The surface this binder covers on the addiction module toxin RelE, from Hyphomicrobiales, is mostly helical, with a short stretch of strand and a few loop residues. It mixes leucines and phenylalanines with charged glutamates and arginines. The binder, a 73-residue minibinder, meets it with its first two helices.

Target sequence: MEIHVPKSLQRDGKKAGLTDEDYRTAIRKAERGLIDADLGGGLIKQRIPRDRLSGARGSRAIIFYKRGKLAIFLHLFAKSTKGNLTDSELAEFLEFGRNLDRLTDIELQALGERRGWRKIEL

Starting binder sequence: ESFALRRLYDVGEMVLDLADMFGNELRAESAARFFVRKGNASALRRIERLARTVENPRIRRMVEEAIEEVRRQ

The two are predicted to dock like this:
């Protein structure tokens, strides 16, 4: 089970006070069937739990998720927002989720290396 | 532009990059249509940047066609 964090998400996550363990905790919950919202198309909306040490409150994320295989963090909501997508934004994320559903492991590794993704093992 | 829209552009670039690396024309078409559908200066800037690195000739043609379509909007 691999967690992939694109470069822009790495920066967004640091601003939100998230650590690698925060990403792992969110995905461990998903692996146990504890998912805040199933958006369809391989996408989930998931709360990232509060970090007790930093005092950071939980963030919400849009994640491309295949149980037992991979998670790709696609969007991180700012803590000061309600964490909603517009209908148009949701439709576009769902379209890309359907596209990403056909990813092979080889394709995923090549893309992550080319674009500087951080890979976190569960 | 919203933060979510910026991340959507990032995903679109990612999908098109992937399509180029593996010669997947259907995936490239999907990504190109997203940029055309947005049709604004940001979409154009991003797809023009990608065109500089696209190596697959069929996918390059699709990207160039998308660029021209956005420019007409």
């Amino acid at each position: 089970m691999e967690i992939h964090v694109p470069k822009s998400l790495q920066r967004d996550g640091k601003k939100a006070g998230l650590t690698d363990e925060d990403y792992r905790t969110a995905i461990r919950k998903a692996e146990r069937g504890l998912i805040d919202a199933d958006l369809g198309g391989g996408l989930i909306k998931q709360r990232i739990p509060r970090d007790r040490l930093s005092g950071a409150r939980g963030s919400r994320a849009i994640i491309f998720y295949k149980r037992g295989k991979l998670a790709i963090f696609l969007h991180l909501f700012a803590k000061s927002t309600k964490g909603n997508l517009t209908d148009s934004e949701l439709a576009e994320f769902l379209e890309f989720g359907r596209n990403l559903d056909r990813l092979t492991d080889i394709e995923l590794q090549a893309l992550g290396e080319r674009r500087g993704w951080r890979k976190i093992e569960l | 532009e919203s933060f979510a829209l910026r991340r959507l552009y990032d995903v679109g670039e990612m999908v098109l990059d992937l399509a180029d690396m593996f010669g997947n024309e259907l995936r490239a078409e999907s990504a190109a249509r997203f940029f055309v559908r947005k049709g604004n200066a940001s979409a154009l800037r991003r797809i023009e940047r990608l065109a500089r690195t696209v190596e697959n000739p069929r996918i390059r043609r699709m990207v160039e066609e998308a660029i021209e379509e956005v420019r007409r909007q």

Every complex described here is a computed model, and each effect on binding is estimated from that model, not measured. Each trial makes one change to the incumbent, the best binder so far, and is compared with it.

Q: Binder Leu8, in the first helix, rests against the target's Glu89, Glu92, Phe93 and Phe96. What does Leu8Met do?

A: It brings a large predicted loss. Methionine keeps the other partners but loses target Phe96. Both side chains are hydrophobic, so the difference probably lies in how leucine's branched end fits against the aromatic rings.

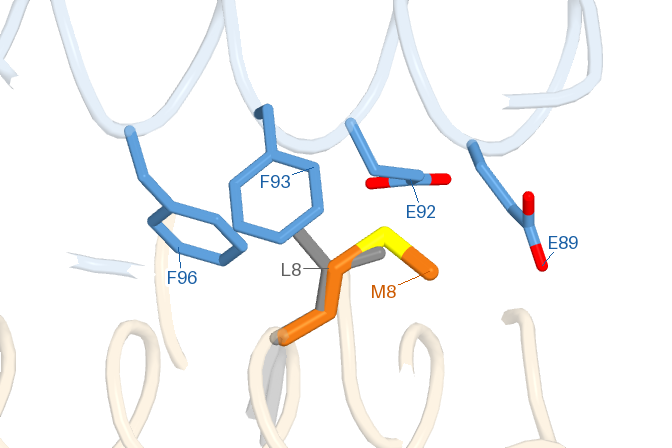
Leu8Met beside target Glu89, Glu92, Phe93 and Phe96, with the old side chain gray, the new one orange and target residues blue. Here and below, any dashes link polar atoms that lie close in one sampled model; the description keeps to bonds found in a majority of the models.

Q: Near the start of the same helix, binder Phe3 only grazes target His75. How does Phe3Leu fare?

A: Predicted affinity increases, and this variant becomes the incumbent. Leucine settles against His75, although binder Arg7 loses its hydrogen bond to target Ser8. The smaller side chain may be easier to seat against the target's strand.

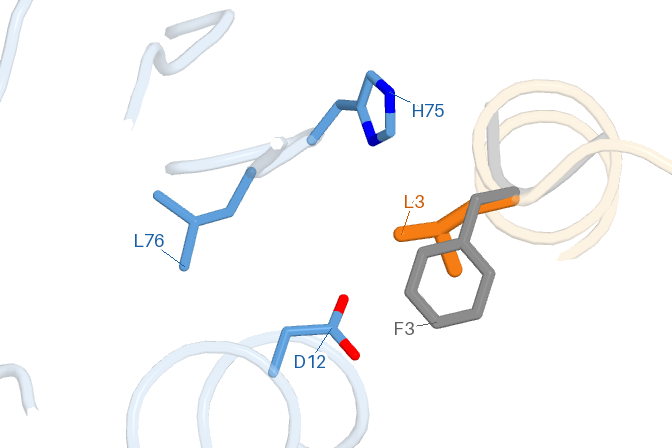
Phe3Leu with target Asp12, His75 and Leu76.

Q: Next door, binder Ala4 touches target His75 and Glu89. What follows from Ala4Leu?

A: The change is predicted to be very damaging. Leucine also reaches target Leu85 and Phe93, but the hydrogen bond from binder Ser2 to target Glu89 disappears, as does the contact between binder Leu18 and target Leu111. Extra bulk in a tight space may shift the whole helix.

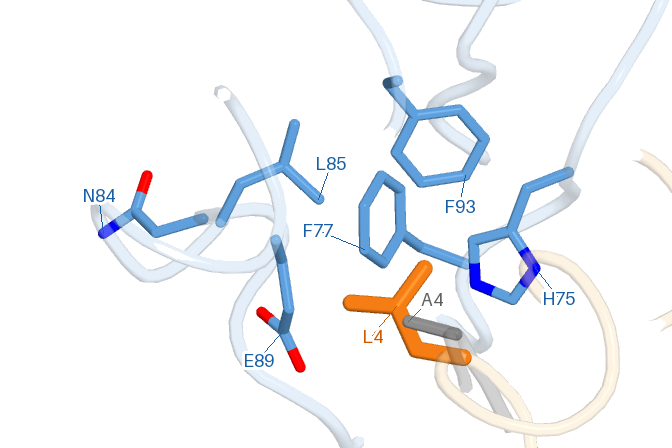
Ala4Leu among target His75, Leu85, Glu89 and Phe93.

Q: In the second helix, binder Arg27 hydrogen-bonds to target Asn99 and forms a salt bridge with target Glu107. What happens with Arg27Met?

A: The result is a predicted gain, and the change is carried forward. Methionine gives up those polar bonds and lies against target Asn99 and Leu103. Covering a hydrophobic leucine may be worth more here than polar bonds that must compete with water.

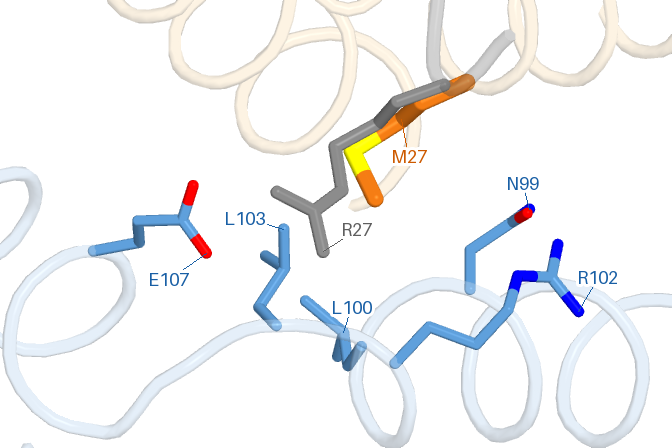
Arg27Met with target Asn99, Leu103 and Glu107.

Q: Binder Ala31, a turn further along, is just within reach of target Phe96. What is the effect of Ala31Leu?

A: Predicted affinity decreases sharply. Leucine makes fuller contact with target Phe96 and Asn99, while binder Lys38 loses its hydrogen bond to target Ser88. The contacts alone do not explain so large a drop, though crowding is a possibility.

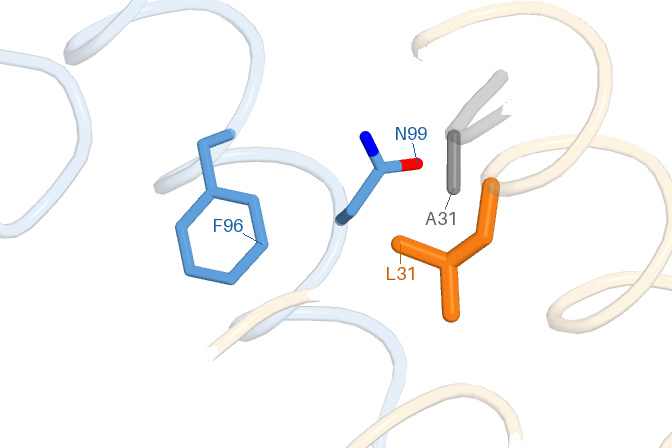
Ala31Leu next to target Phe96 and Asn99.

Q: Back in the first helix, binder Val11 sits against target Leu74 and Phe96. How does Val11Met compare?

A: It is predicted to be strongly damaging. Methionine touches the same residues, so the contacts offer no clear cause. Compact valine may fill this space without the strain or lost flexibility of fitting in a longer chain.

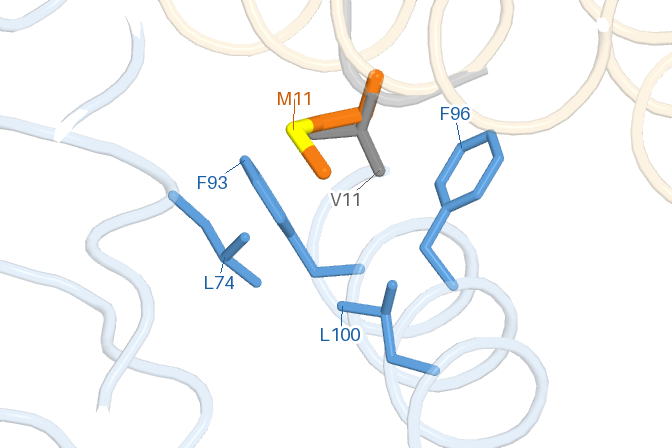
Val11Met among target Leu74, Phe93, Phe96 and Leu100.

Q: Binder Phe34, in the second helix, lays its ring against target Glu92 and Phe96. What comes of Phe34Ile?

A: A large predicted loss follows. The modelled complex is too uncertain to say what isoleucine touches. Losing the aromatic pairing with target Phe96 is a plausible cause, but only an inference.

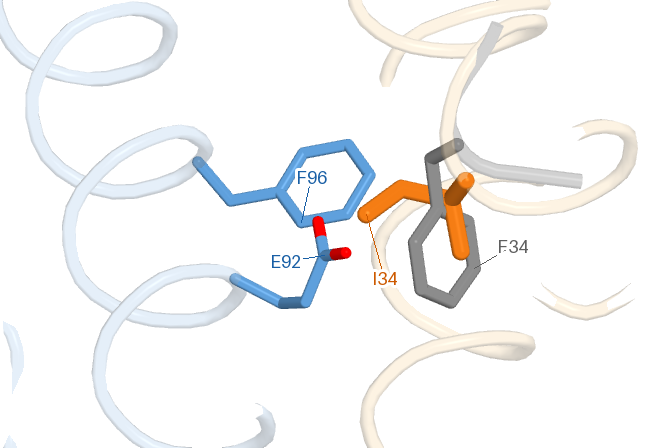
Phe34Ile with target Glu92 and Phe96.

Q: Ala4Gly removes the methyl group that the binder holds against target His75 and Glu89. What is the result?

A: Predicted affinity decreases. Glycine only skims target His75, Leu85, Glu89 and Phe93, and it generally makes helices less stable. Taken with the leucine trial, this suggests a space suited to about one methyl group.

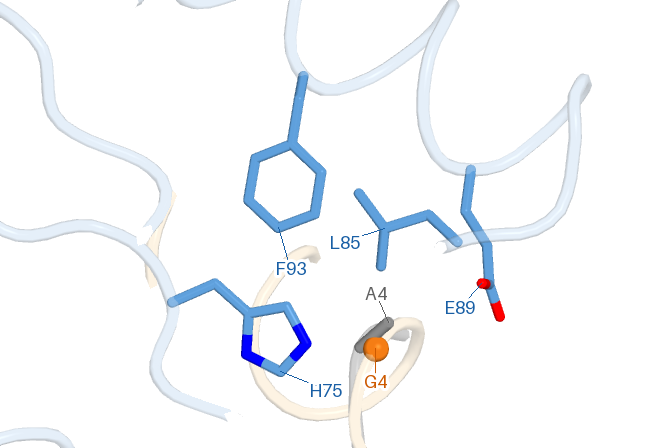
Ala4Gly near target His75, Leu85, Glu89 and Phe93.

Q: From the second helix, binder Ser30 hydrogen-bonds to target Glu95 and Asn99. Where does Ser30Ala leave the design?

A: The change is predicted to be tolerated, with no real advantage, so the incumbent stays. Alanine loses the hydrogen bonds and merely brushes Asn99. Those bonds probably add little beyond what water would supply.

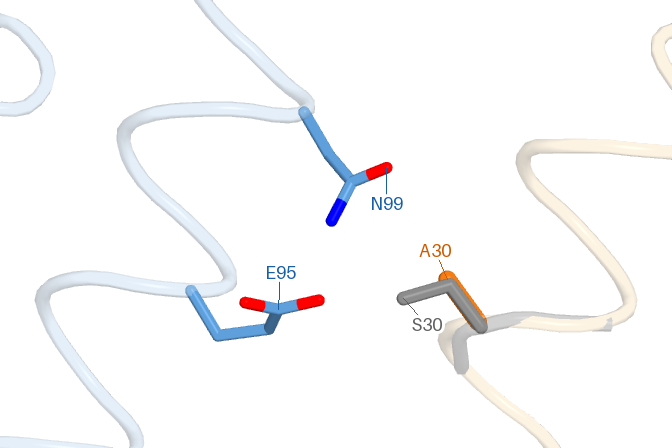
Ser30Ala beside target Glu95 and Asn99.

Q: Leu8Thr puts a shorter, polar side chain where the binder meets target Glu89, Glu92, Phe93 and Phe96. How does it do?

A: The predicted loss is large. Threonine reaches only Glu92 and Phe93, and binder Val11 and Phe34 lose touch with target Leu74 and Phe96, respectively. Like methionine, it misses Phe96, which suggests that leucine's reach to that ring matters.

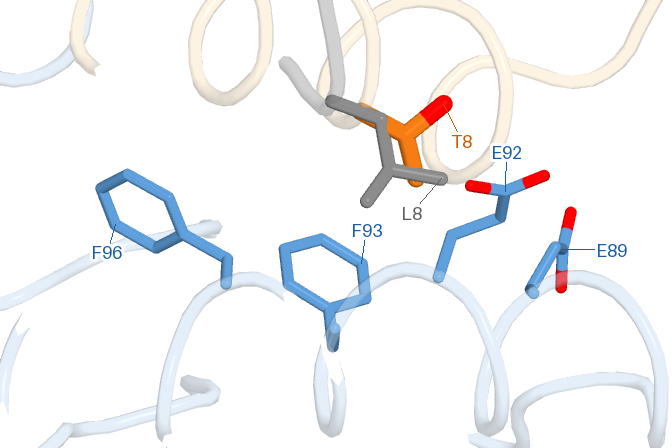
Leu8Thr with target Glu89, Glu92, Phe93 and Phe96.

Q: Phe34Leu swaps the binder's ring against target Glu92 and Phe96 for a branched aliphatic group. What happens?

A: Predicted affinity decreases steeply. Leucine still touches both residues, while binder Asp17 loses its salt bridge to target Arg114. Hydrophobic character alone seems insufficient, perhaps because a flat ring covers this surface better.

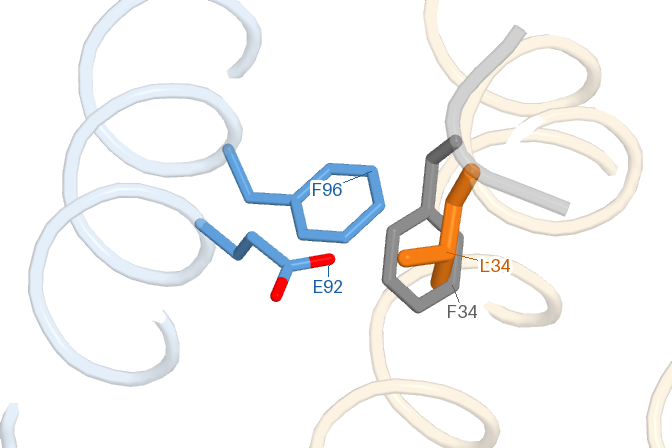
Phe34Leu alongside target Glu92 and Phe96.

Q: Binder Arg7, in the first helix, touches target Ser8 and His75 and pairs with the charge of target Asp12. What does Arg7Asn do?

A: Predicted affinity is about unchanged, and the incumbent keeps arginine. Asparagine hydrogen-bonds to His75, while binder Leu3 and Ala4 lose their contact with it. Binder Arg6 takes over the salt bridge to Asp12, and the new polar bonds may offset the losses.

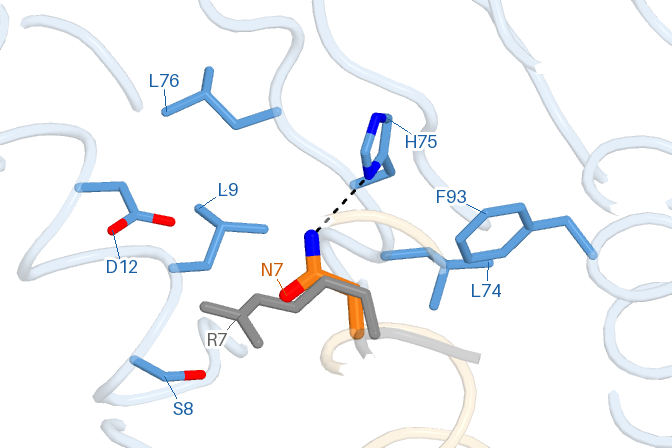
Arg7Asn with target Ser8, Leu9, Asp12 and His75.

Q: Binder Lys38, in the second helix, hydrogen-bonds to target Ser88 and leans on target Glu92. What about Lys38Gln?

A: It is predicted to be neutral and is not kept. Glutamine loses the hydrogen bond and hardly reaches Glu92, so the lysine's contacts appear to contribute little.

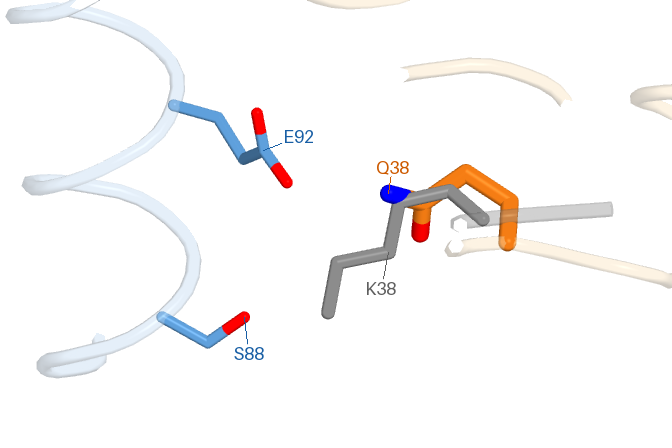
Lys38Gln near target Ser88 and Glu92.

Q: Ser30Thr adds a methyl group to the binder serine that bonds with target Glu95 and Asn99. Does it make a difference?

A: There is no clear predicted gain or loss, and serine stays. Threonine keeps the bond to Asn99 and fits against target Glu95, Phe96 and Asn99. As with alanine, the exact contacts of a small residue here seem unimportant.

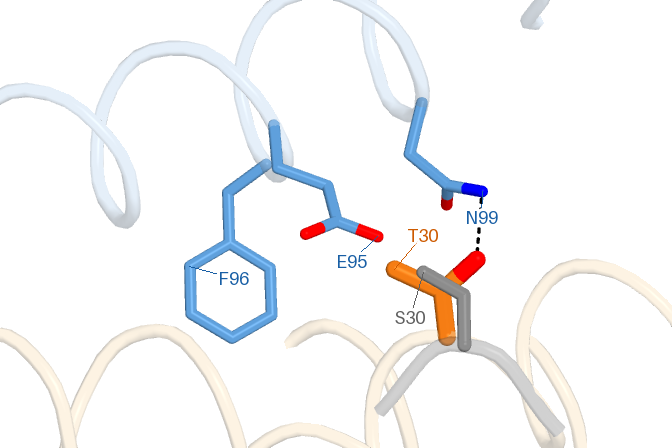
Ser30Thr beside target Glu95, Phe96 and Asn99.

Q: Late in the first helix, binder Leu18 contacts target Leu103, Glu107 and Leu111. How does Leu18Ala turn out?

A: It is predicted to be advantageous and joins the incumbent. Alanine still touches both target leucines, and binder Met14, Val15 and Met21 gain contacts with target Arg115, Asn99 and Leu111, respectively. Although binder Phe22 leaves target Ala110, the smaller residue may let the helix sit more snugly overall.

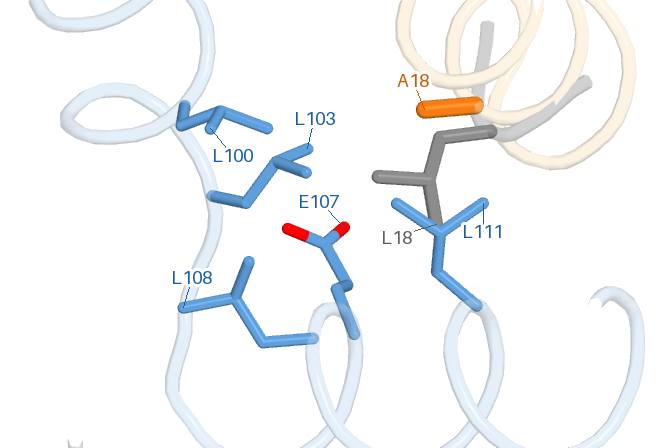
Leu18Ala among target Leu103, Glu107 and Leu111.

Q: Arg7Met removes the charge from the binder residue that touches target Ser8 and His75 and bridges to target Asp12. What is the outcome?

A: This is a predicted loss. Methionine lies against target Leu9 and His75, and binder Arg6 again picks up Asp12, but the bond from binder Ser2 to target Glu89 goes. Since uncharged asparagine is tolerated, the likelier problem is the lack of a hydrogen-bonding group.

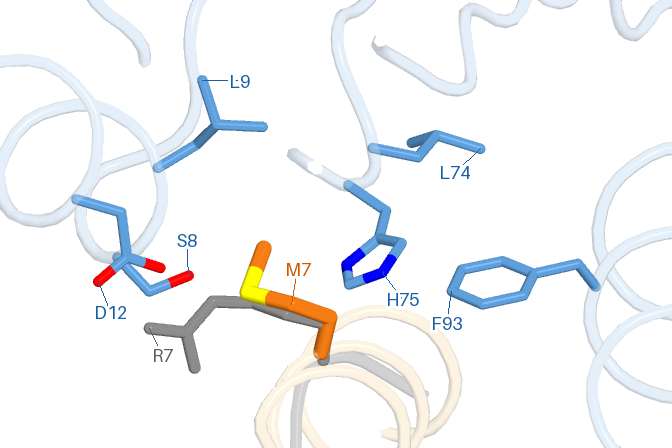
Arg7Met with target Ser8, Leu9, Asp12 and His75.

Q: Binder Met27 rests on target Asn99 and Leu103. What does Met27Leu bring?

A: Predicted affinity holds about steady, so methionine remains. Leucine keeps the same partners, consistent with a site that favors a hydrophobic side chain without demanding one exact shape.

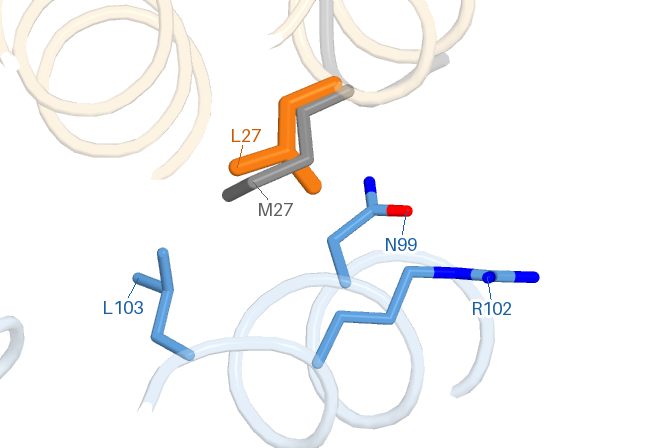
Met27Leu near target Asn99, Arg102 and Leu103.

Q: Phe34Lys places a positive charge where the binder's ring meets target Glu92 and Phe96. How does the design respond?

A: The change is predicted to be damaging. Lysine runs along target Phe96 and forms a salt bridge with target Glu95, while binder Lys38 replaces Arg37 as the charged partner of Glu92. The new bridge may explain why the loss is milder than with isoleucine or leucine, yet none of them matches the ring.

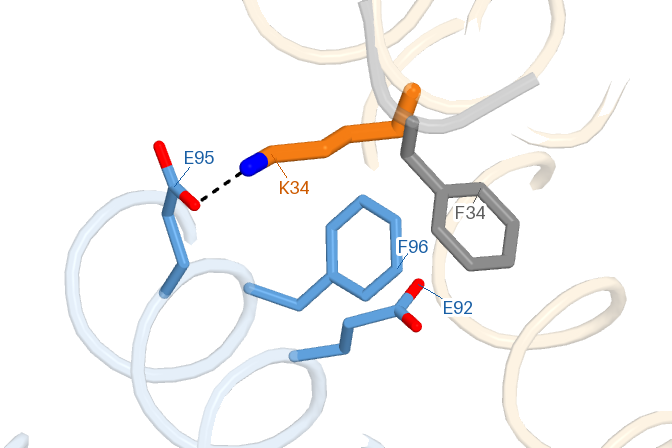
Phe34Lys with target Glu92, Glu95 and Phe96.

Q: Early in the second helix, binder Leu26 makes only glancing contact with target Asn99 and Arg102. What results from Leu26Asp?

A: It is predicted to be tolerated, and the incumbent stands. Aspartate touches the same residues just as lightly and forms no salt bridge with Arg102. The position is probably too peripheral to matter much.

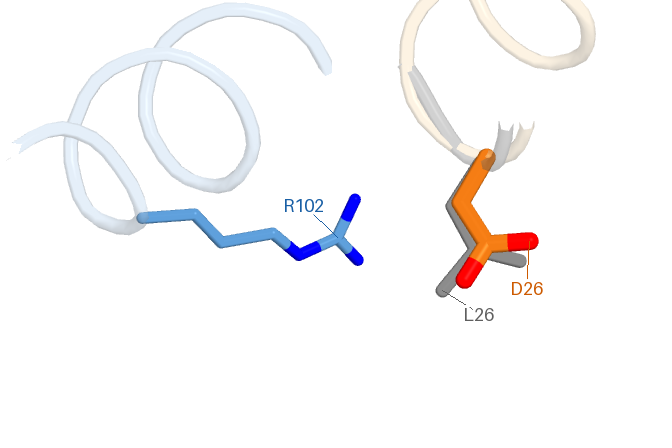
Leu26Asp beside target Arg102.

The best design overall carries Phe3Leu, Leu18Ala and Arg27Met. Together they give a large predicted gain over the start, with a confidently modelled interface.

Final binder sequence: ESLALRRLYDVGEMVLDAADMFGNELMAESAARFFVRKGNASALRRIERLARTVENPRIRRMVEEAIEEVRRQ

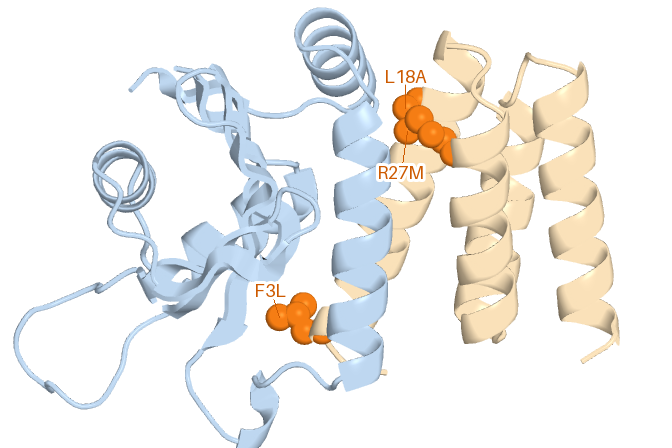
The whole final complex, with the target pale blue, the binder pale orange and side chains that differ from the start shown as orange spheres.

The predictions favor a binder that closely fits the hydrophobic patch around target Phe93 and Phe96. Binder Leu8, Val11 and the aromatic Phe34 appear to carry this part of the interface, and even other hydrophobic side chains bring large predicted losses. Nearby binder positions 4 and 31 favor alanine, and position 3 favors leucine over phenylalanine against target His75.

Toward target Leu103 and Leu111, the models prefer a small residue at binder position 18 and methionine or leucine at 27. Position 7 appears to need a polar side chain, such as arginine or asparagine. Binder Glu13, Asp17 and Asp20 supply salt bridges to the target's Arg114 and Arg115 patch, though no trial tests them, while binder positions 26, 30 and 38 accept the changes tried.

The changes to avoid, by these predictions, are added bulk at binder positions 4, 11 and 31, glycine at 4, a nonpolar residue at 7, and loss of the leucine at 8 or the ring at 34. On this surface, a side chain of suitable size and shape seems to count for more than one that touches more of the target.